Designing a minibinder against gamma-aminobutyric acid receptor-associated protein

A tyrosine, set between a lysine and a leucine on a beta strand, is the landmark of this site on gamma-aminobutyric acid receptor-associated protein (GABARAP). Around it, nonpolar side chains mingle with lysines and arginines.

Target sequence: MKWAYKDENPFERRLAEGKKIRNKYPDRIPVIVEKHPTSRLKDLDKKKYLVPSDLTVGQFYFLIRKRIQLRPEESLFFFVNNVIPQTMTTMGQLYRDHFEEDLFLYIAYNDESVYGS

Starting binder, 80 residues: QSVDELIEEVLDEIDEALSLEDFDDDEDVDDRWVYYGNKIRNILDKLEKLAKKQASSGSVSSEILSLIKDLKSFLSSLQQ

Predicted structure:
Amino acid sequence: MKWAYKDENPFERRLAEGKKIRNKYPDRIPVIVEKHPTSRLKDLDKKKYLVPSDLTVGQFYFLIRKRIQLRPEESLFFFVNNVIPQTMTTMGQLYRDHFEEDLFLYIAYNDESVYGS
Amino acid sequence: QSVDELIEEVLDEIDEALSLEDFDDDEDVDDRWVYYGNKIRNILDKLEKLAKKQASSGSVSSEILSLIKDLKSFLSSLQQ
């Protein structure tokens, strides 16, 4: 996965921001959401979010689905480290298991379940 | 104003509340979430009243009722 956020922002800048957010808001999760490069889905105009720790993947899924204006028959899959997370998993649980060295959680979305990376 | 339109309004306000890209370092996220939480609550009150009215006539789906429940749960998370 090639992340536009990482290409546009050097690691030291991302880490500094991640530390500030986590120190000031330890019960909230900084998240980067980007479309998988091979996906035919709509790009989001906003990629950086701060979410409650107890927000579920399922709740976040509905938000993103509405933001990219998917019709009921269209598929949406989330990937965290190339694995589809369970809908009942919370952002706090995902963060504990998958936060990156810059202290952000990275979520990719795709219209296909087999093109993870 | 329809159920679908009210749902879209709630989701727009949630998106504004959670977006970090417009965040000023000096802005208090707690105050931001209180502000948007109050807006979301007002829209959800309208949505819930309309959905209950339509449910008594059988004109609202189980998916819509489940979504409203999820949005109420989200509001609770935002206000904690």

That tyrosine is the target's Tyr49. On either side of it, target Lys48 and Leu50 form backbone hydrogen bonds with binder Leu20 and Leu18, respectively. All structures and outcomes here are computed rather than measured, so real binding may differ. Each step makes one or more swaps in the incumbent, the best binder so far, which at first is the starting design.

1. What does Ser73Tyr do in the binder's third helix? Prediction: The variant ranks about level with the incumbent, which stays. Serine hydrogen-bonds to target Gln59, whereas tyrosine rests against the same residue. Trading the small polar contact for a ring appears to be an even exchange.

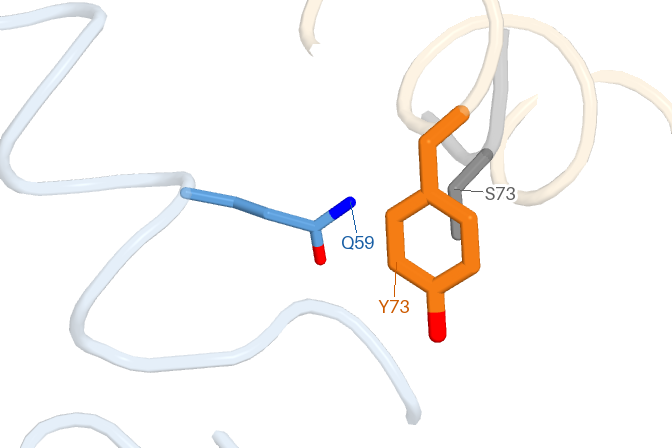
Ser73Tyr beside target Gln59, with the old side chain in gray, the new one in orange and the target residue in blue. Throughout, dashed lines are the polar contacts of just the one model drawn; the text goes by what most predictions agree on, which may be fewer bonds.

2. How does Glu27Ser fare in the loop before the second helix? Prediction: Predicted affinity is about unchanged, and the swap is dropped. Glutamate only grazes target Lys24 and Tyr25, while the serine variant makes backbone hydrogen bonds to them. Binder Phe23 also settles against target Ile21, yet these added contacts bring no clear benefit.

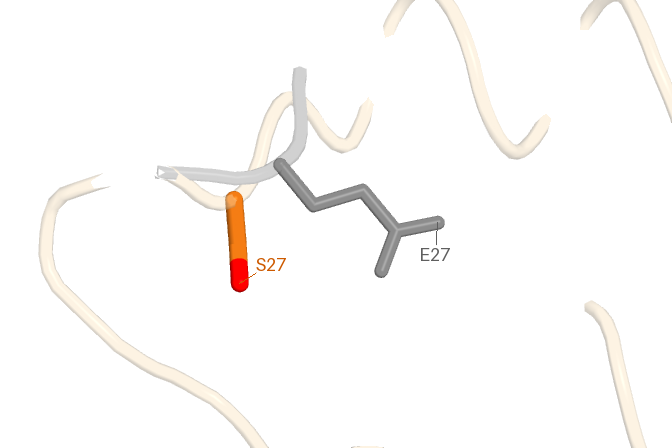
Glu27Ser, with no target residue near enough to be drawn.

3. Does Gln80Arg, at the binder's C-terminus, make a difference? Prediction: The ranking hardly moves, so the incumbent stays. A glancing contact with target Asp54 gives way to a salt bridge with target Asp27. Meanwhile, hydrogen bonds from binder Asp15 to target Tyr49 and from binder Glu21 to the backbone of target Lys48 disappear, perhaps offsetting the new charge pair.

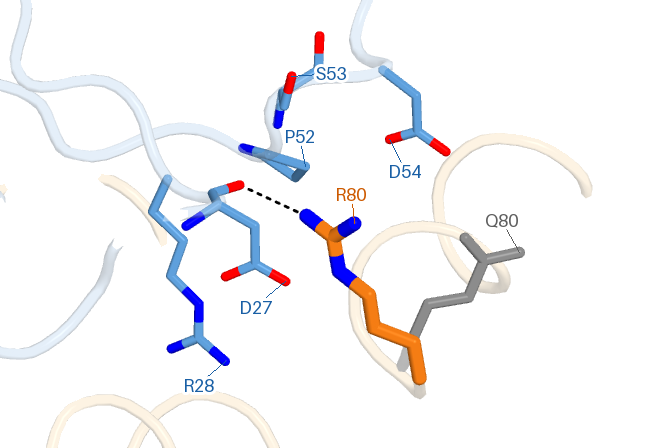
Gln80Arg with target Asp27, Arg28, Pro52, Ser53 and Asp54.

4. What follows from Ser73His in the third helix? Prediction: This design ranks about the same and is set aside. Histidine gives up the hydrogen bond to target Gln59 and merely brushes that residue. Taken with the tyrosine result, this suggests that the serine's bond contributes little.

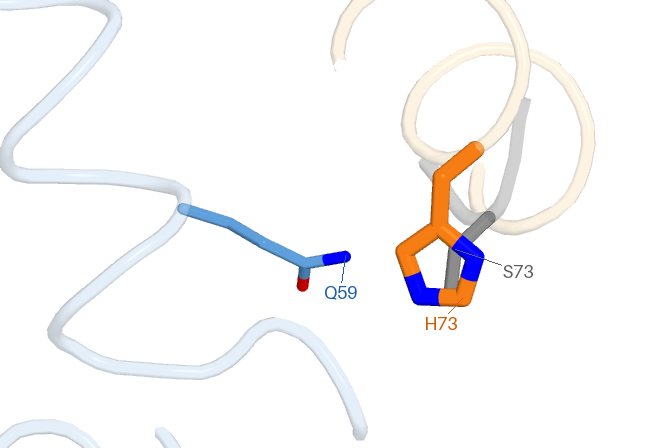
Ser73His next to target Gln59.

5. How does the second helix take Trp33Ser? Prediction: Predicted affinity is lower, and tryptophan stays. Its broad ring lies against target Arg28, Val51 and Pro52, whereas serine offers just a hydrogen bond to Arg28. Binder Asp15 also loses its bond to target Tyr49. A small polar group seems a poor substitute for nonpolar bulk here.

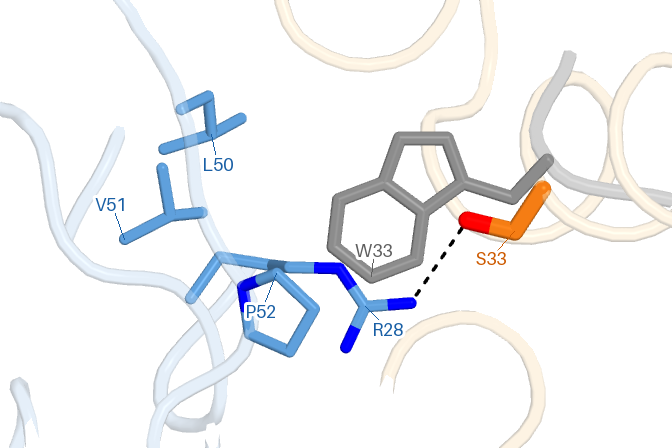
Trp33Ser with target Arg28, Leu50, Val51 and Pro52.

6. What comes of Leu20Ser + Glu21Gln + Trp33Asp, spanning the loop and second helix? Prediction: The combination ranks far lower and is discarded. Ser20 keeps the backbone bond to target Lys48 but loses leucine's packing along Lys48, Tyr49 and Leu50. Gln21 retains only the contact with target Lys46. Asp33 replaces the ring's packing with a salt bridge to target Arg28, while binder Asp30 loses its own bridge there and binder Val29 leaves target Leu50. Lost nonpolar contact is a plausible cause, though no single swap can be blamed.

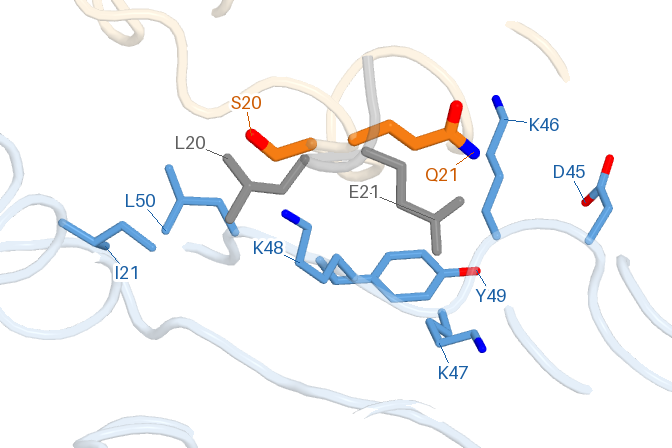
Leu20Ser + Glu21Gln with target Ile21 and the stretch from Asp45 to Leu50.

7. What is the effect of Asp28Glu, which lengthens an acidic loop side chain? Prediction: It ranks lower than the incumbent and is not kept. Aspartate skims target Tyr25, and glutamate skims both Lys24 and Tyr25. Binder Glu21 loses its packing against target Lys48, but the contacts at position 28 do not explain the decline.

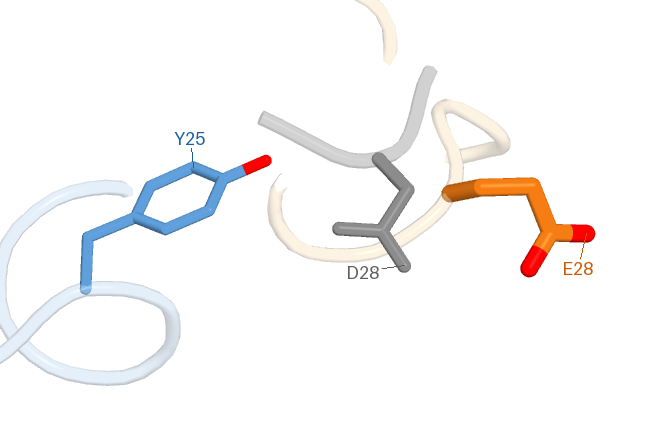
Asp28Glu near target Tyr25.

8. How does the loop swap Glu21Gln do alone? Prediction: Predicted affinity holds about steady, leaving the incumbent in place. Glutamate lies along target Lys46, Lys47 and Lys48 and hydrogen-bonds to the backbone of the latter two. Glutamine contacts only Lys46, but binder Phe23 gains packing against target Glu17, Lys20 and Ile21, which may compensate. This swap alone therefore does not account for step 6.

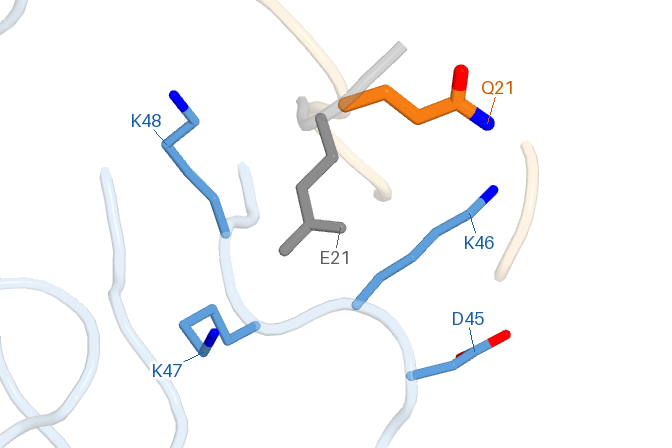
Glu21Gln with target Asp45, Lys46, Lys47 and Lys48.

9. Where does Leu20Asn + Phe23Met + Leu78Tyr, in the loop and third helix, place the design? Prediction: It ranks lower, and none of the swaps is retained. Asn20 preserves the backbone bond and the contacts along target Lys48, Tyr49 and Leu50. Met23 loses phenylalanine's faint touch on target Tyr25, Tyr78 sits more fully against target Pro52, and binder Asp15 loses its bond to target Tyr49. A polar amide may suit leucine's niche poorly, but this step cannot separate the effects.

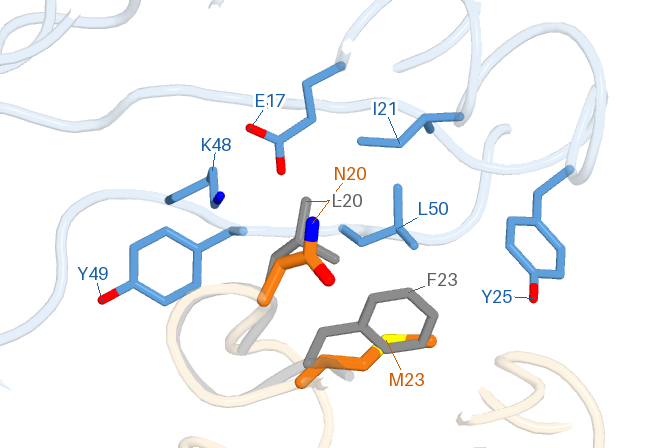
Leu20Asn + Phe23Met with target Glu17, Ile21, Tyr25, Lys48, Tyr49 and Leu50.

10. What happens with Glu21Leu in the loop? Prediction: Predicted affinity is far lower, so glutamate remains. The variant cannot be placed reliably on the target, leaving its contacts unknown. Leucine's side chain cannot hydrogen-bond, and it may be ill suited to the polar stretch from target Lys46 to Lys48 where glutamate lies.

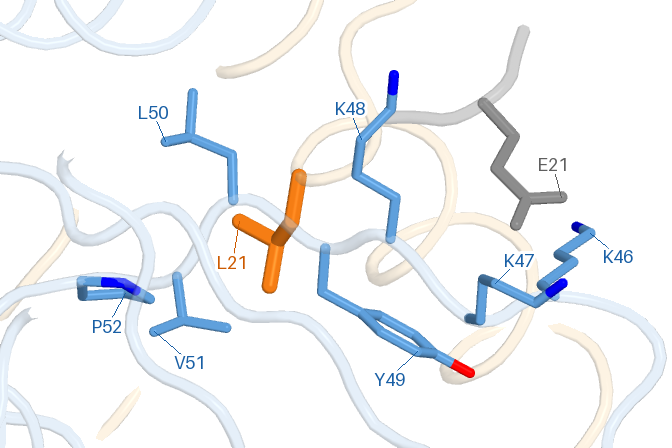
Glu21Leu, with the variant overlaid on the earlier design's pose beside target Lys46 through Pro52.

11. And what of Glu21Tyr at the same position? Prediction: The design ranks lower and is dropped. Tyrosine hydrogen-bonds to target Lys46 but lacks glutamate's contacts with Lys47 and Lys48, and binder Asp30 loses its salt bridge to target Arg28. Since glutamine is tolerated, a flexible polar side chain seems to matter more here than the charge itself.

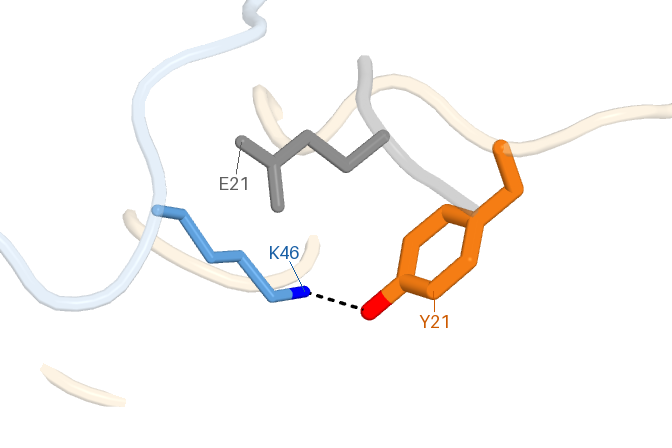
Glu21Tyr beside target Lys46, with the old binder overlaid on the new pose.

12. How does Val29Ser play out in the second helix? Prediction: Lower predicted affinity leaves the incumbent standing. Valine nestles against target Tyr25, Arg28 and Leu50 and makes a backbone hydrogen bond to Tyr25; serine keeps only the packing with Tyr25. Binder Trp33 trades target Val51 for Tyr25, and binder Leu78 gains a backbone bond to target Arg28, but binder Glu16 and Asp30 lose their salt bridges to target Lys46 and Arg28. Valine's nonpolar branches probably help seat this helix.

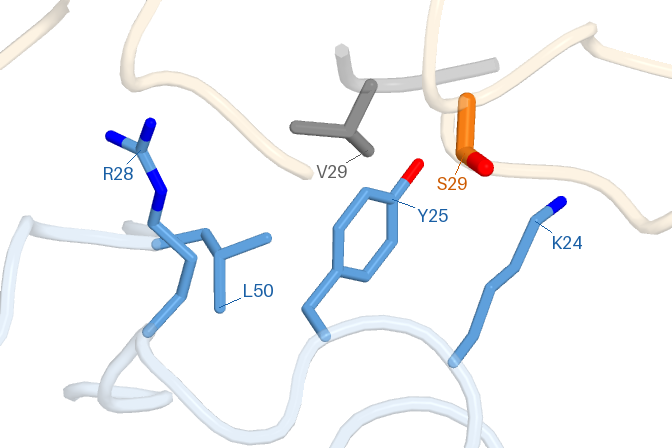
Val29Ser with target Lys24, Tyr25, Arg28 and Leu50.

13. What does Trp33Ile do further along that helix? Prediction: It ranks about even with the incumbent and is not adopted. Isoleucine only brushes target Arg28, giving up the ring's packing against Arg28, Val51 and Pro52. Contacts alone do not explain why it is tolerated when serine is not, although nonpolar bulk may help support the binder's own structure.

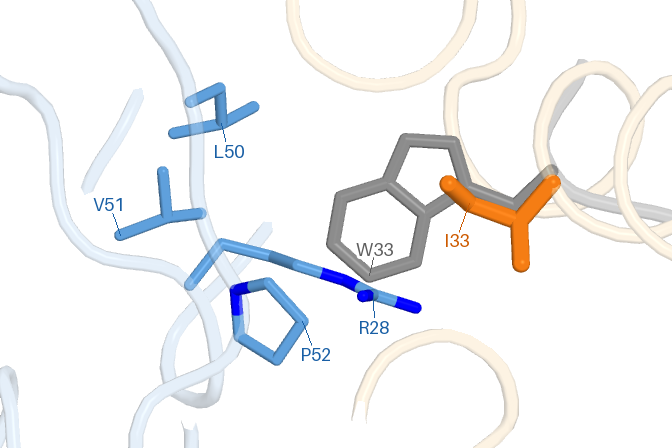
Trp33Ile with target Arg28, Leu50, Val51 and Pro52.

14. How does the first helix respond to Asp15Glu? Prediction: There is little change in predicted affinity, and aspartate stays. Glutamate preserves the hydrogen bond to target Tyr49, along with the packing and salt bridge at target Arg67. It loses the bridge to target Lys46 and approaches the like charge of target Asp45, apparently at little net cost.

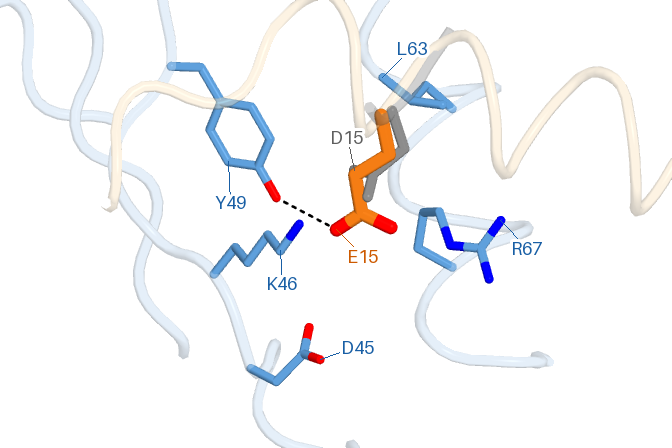
Asp15Glu with target Asp45, Lys46, Tyr49, Leu63 and Arg67.

15. What follows from Asp15Met at that position? Prediction: Predicted affinity is higher, and this design becomes the incumbent. Aspartate's salt bridges to target Lys46 and Arg67 and its hydrogen bond to Tyr49 give way to methionine lying against target Tyr49, Leu63 and Arg67. Binder Glu16 picks up a bridge to Arg67. A flexible nonpolar chain seems to suit this partly greasy patch better than either acid, particularly with a neighbor taking over the charge pairing.

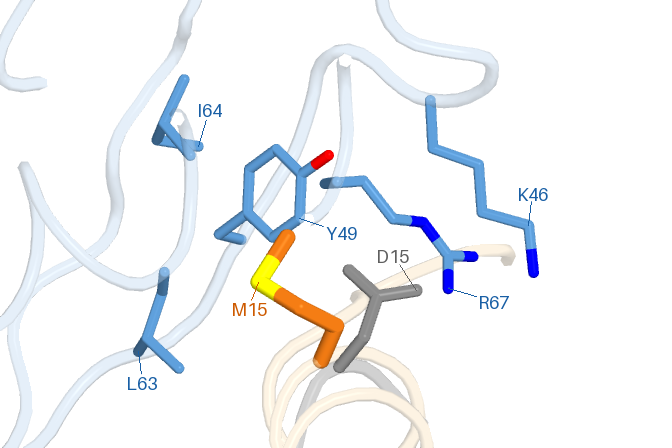
Asp15Met with target Lys46, Tyr49, Leu63, Ile64 and Arg67.

16. With Met15 in place, how does Ser77Leu fare in the third helix? Prediction: The variant ranks higher and takes over as incumbent. Serine's hydrogen bond to target Asp54 is replaced by leucine's contact with Pro52, Asp54 and Leu55. Binder Val29 also gains packing against target Arg28, as does binder Phe74 against target Phe62. Covering the target's nonpolar proline and leucine is likely worth more than the lost bond.

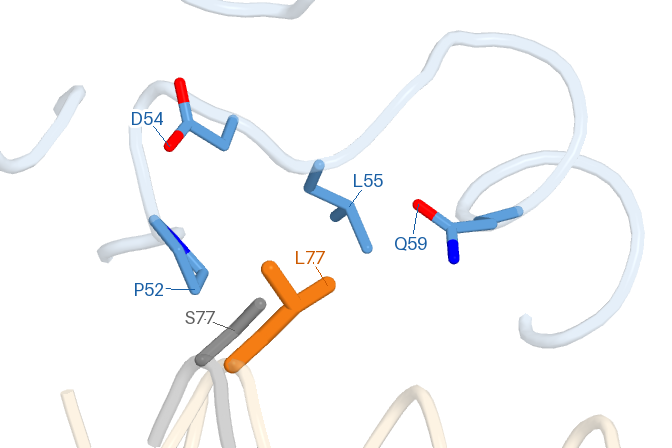
Ser77Leu with target Pro52, Asp54, Leu55 and Gln59.

17. What comes of Glu21Asp + Trp33Phe + Phe74Asn, across the loop and the second and third helices? Prediction: Predicted affinity is far lower, and the incumbent stays. Asp21 keeps the bonds to the target backbone but stops packing against target Lys47. Phe33 holds target Arg28 without Val51 or Pro52, and binder Val29 slips off Arg28. Asn74 scarcely reaches target Leu55, Gln59, Phe62 and Leu63, all of which phenylalanine covers. Binder Glu16 is no longer close to the like charge of target Asp45. Uncovering the patch under position 74 may be costly, but that swap is not isolated.

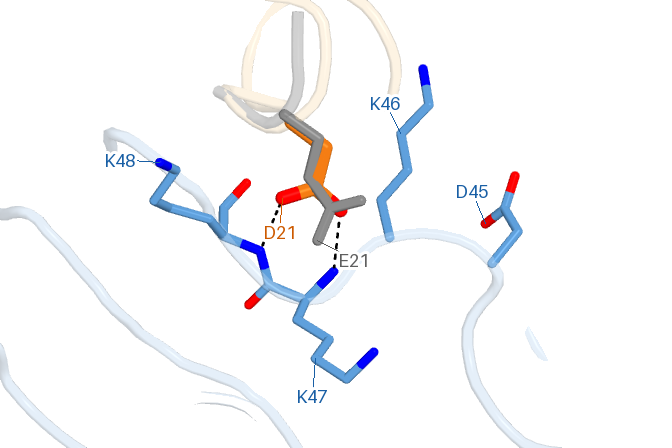
Glu21Asp with target Asp45, Lys46, Lys47 and Lys48.

18. Does Leu67Asp in the third helix change the standing? Prediction: It ranks about the same and is not carried forward from this step. Aspartate keeps leucine's contact with target Phe62 and adds a salt bridge to target Lys66, while binder Asp70 and Leu71 also meet Phe62. Binder Glu16 loses both its bridge to target Arg67 and its proximity to target Asp45, and binder Glu21 stops packing against target Lys47. Gains and losses may cancel.

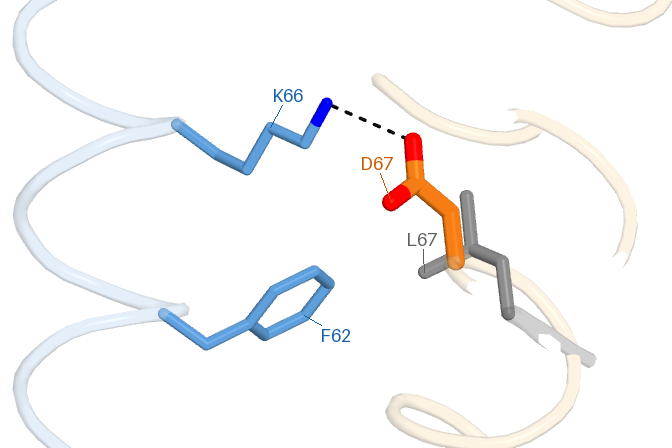
Leu67Asp with target Phe62 and Lys66.

19. What is the effect of Glu8Gln + Leu11Asn + Leu67Asp, in the first and third helices? Prediction: The combination ranks higher and becomes the incumbent. Gln8 hydrogen-bonds to the backbone of target Lys66, whereas glutamate has no lasting target contact. Leu11 lies against target Phe62 and Lys66; Asn11 lies against Leu63 and Lys66 and bonds to the Leu63 backbone. Asp67 again bridges to target Lys66 and meets Phe62 alongside binder Asp70 and Leu71, and binder Met15 reaches target Ile64. Binder Glu21 loses packing at target Lys47 and a bond to the Lys48 backbone, while binder Leu77 leaves target Asp54. Since Leu67Asp alone is neutral, the gain seems to need one or both new amides, possibly together with Asp67.

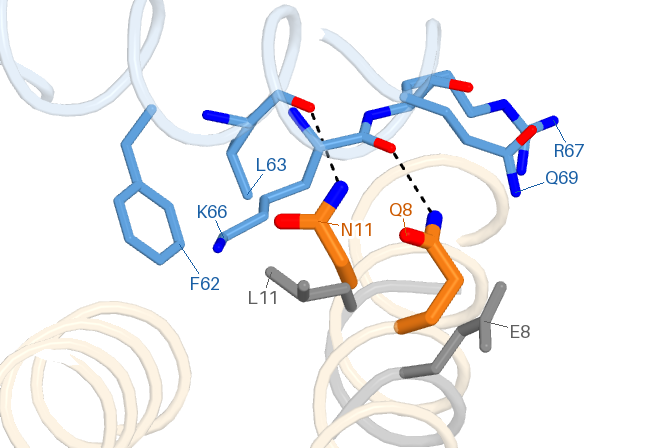
Glu8Gln + Leu11Asn with target Phe62, Leu63, Lys66, Arg67 and Gln69.

The best design overall carries Glu8Gln + Leu11Asn + Asp15Met + Leu67Asp + Ser77Leu. It ranks far higher than the starting binder, and its interface is predicted with confidence.

Final sequence: QSVDELIQEVNDEIMEALSLEDFDDDEDVDDRWVYYGNKIRNILDKLEKLAKKQASSGSVSSEILSDIKDLKSFLSLLQQ

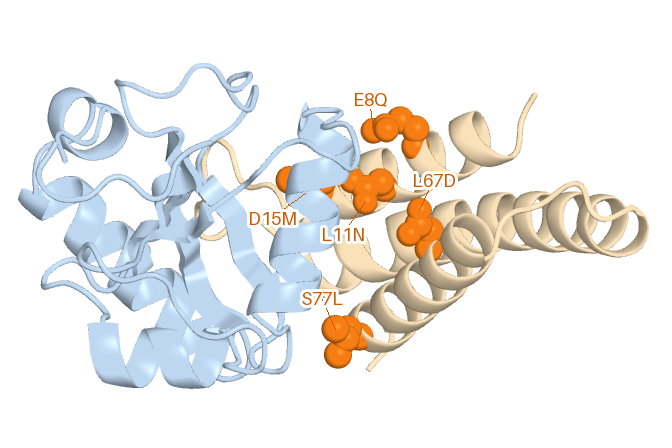
The whole final complex, with the target in pale blue, the binder in pale orange and side chains that differ from the start as orange spheres.

For this target, the predictions favor nonpolar side chains over its nonpolar patches, arranged around the backbone pairing of binder Leu18 and Leu20 with the target strand. The clearest cases are binder Met15 against target Tyr49 and Leu63, binder Leu77 against target Pro52 and Leu55, and binder Val29 against target Tyr25 and Leu50. Binder position 33 does about equally well with tryptophan or isoleucine. Binder Leu20 and Phe74 also look worth keeping, although that evidence comes only from combined swaps.

Polar groups are favored where the binder meets the target's backbone: glutamate or glutamine at binder position 21 and, as a set with Asp67, binder Gln8 and Asn11 near target Leu63 and Lys66. The predictions argue against serine at binder positions 29 and 33, leucine or tyrosine at 21, and glutamate at 28. They also give little reason to pursue salt bridges for their own sake, since adding one at binder position 67 or 80 alone leaves predicted affinity about where it was.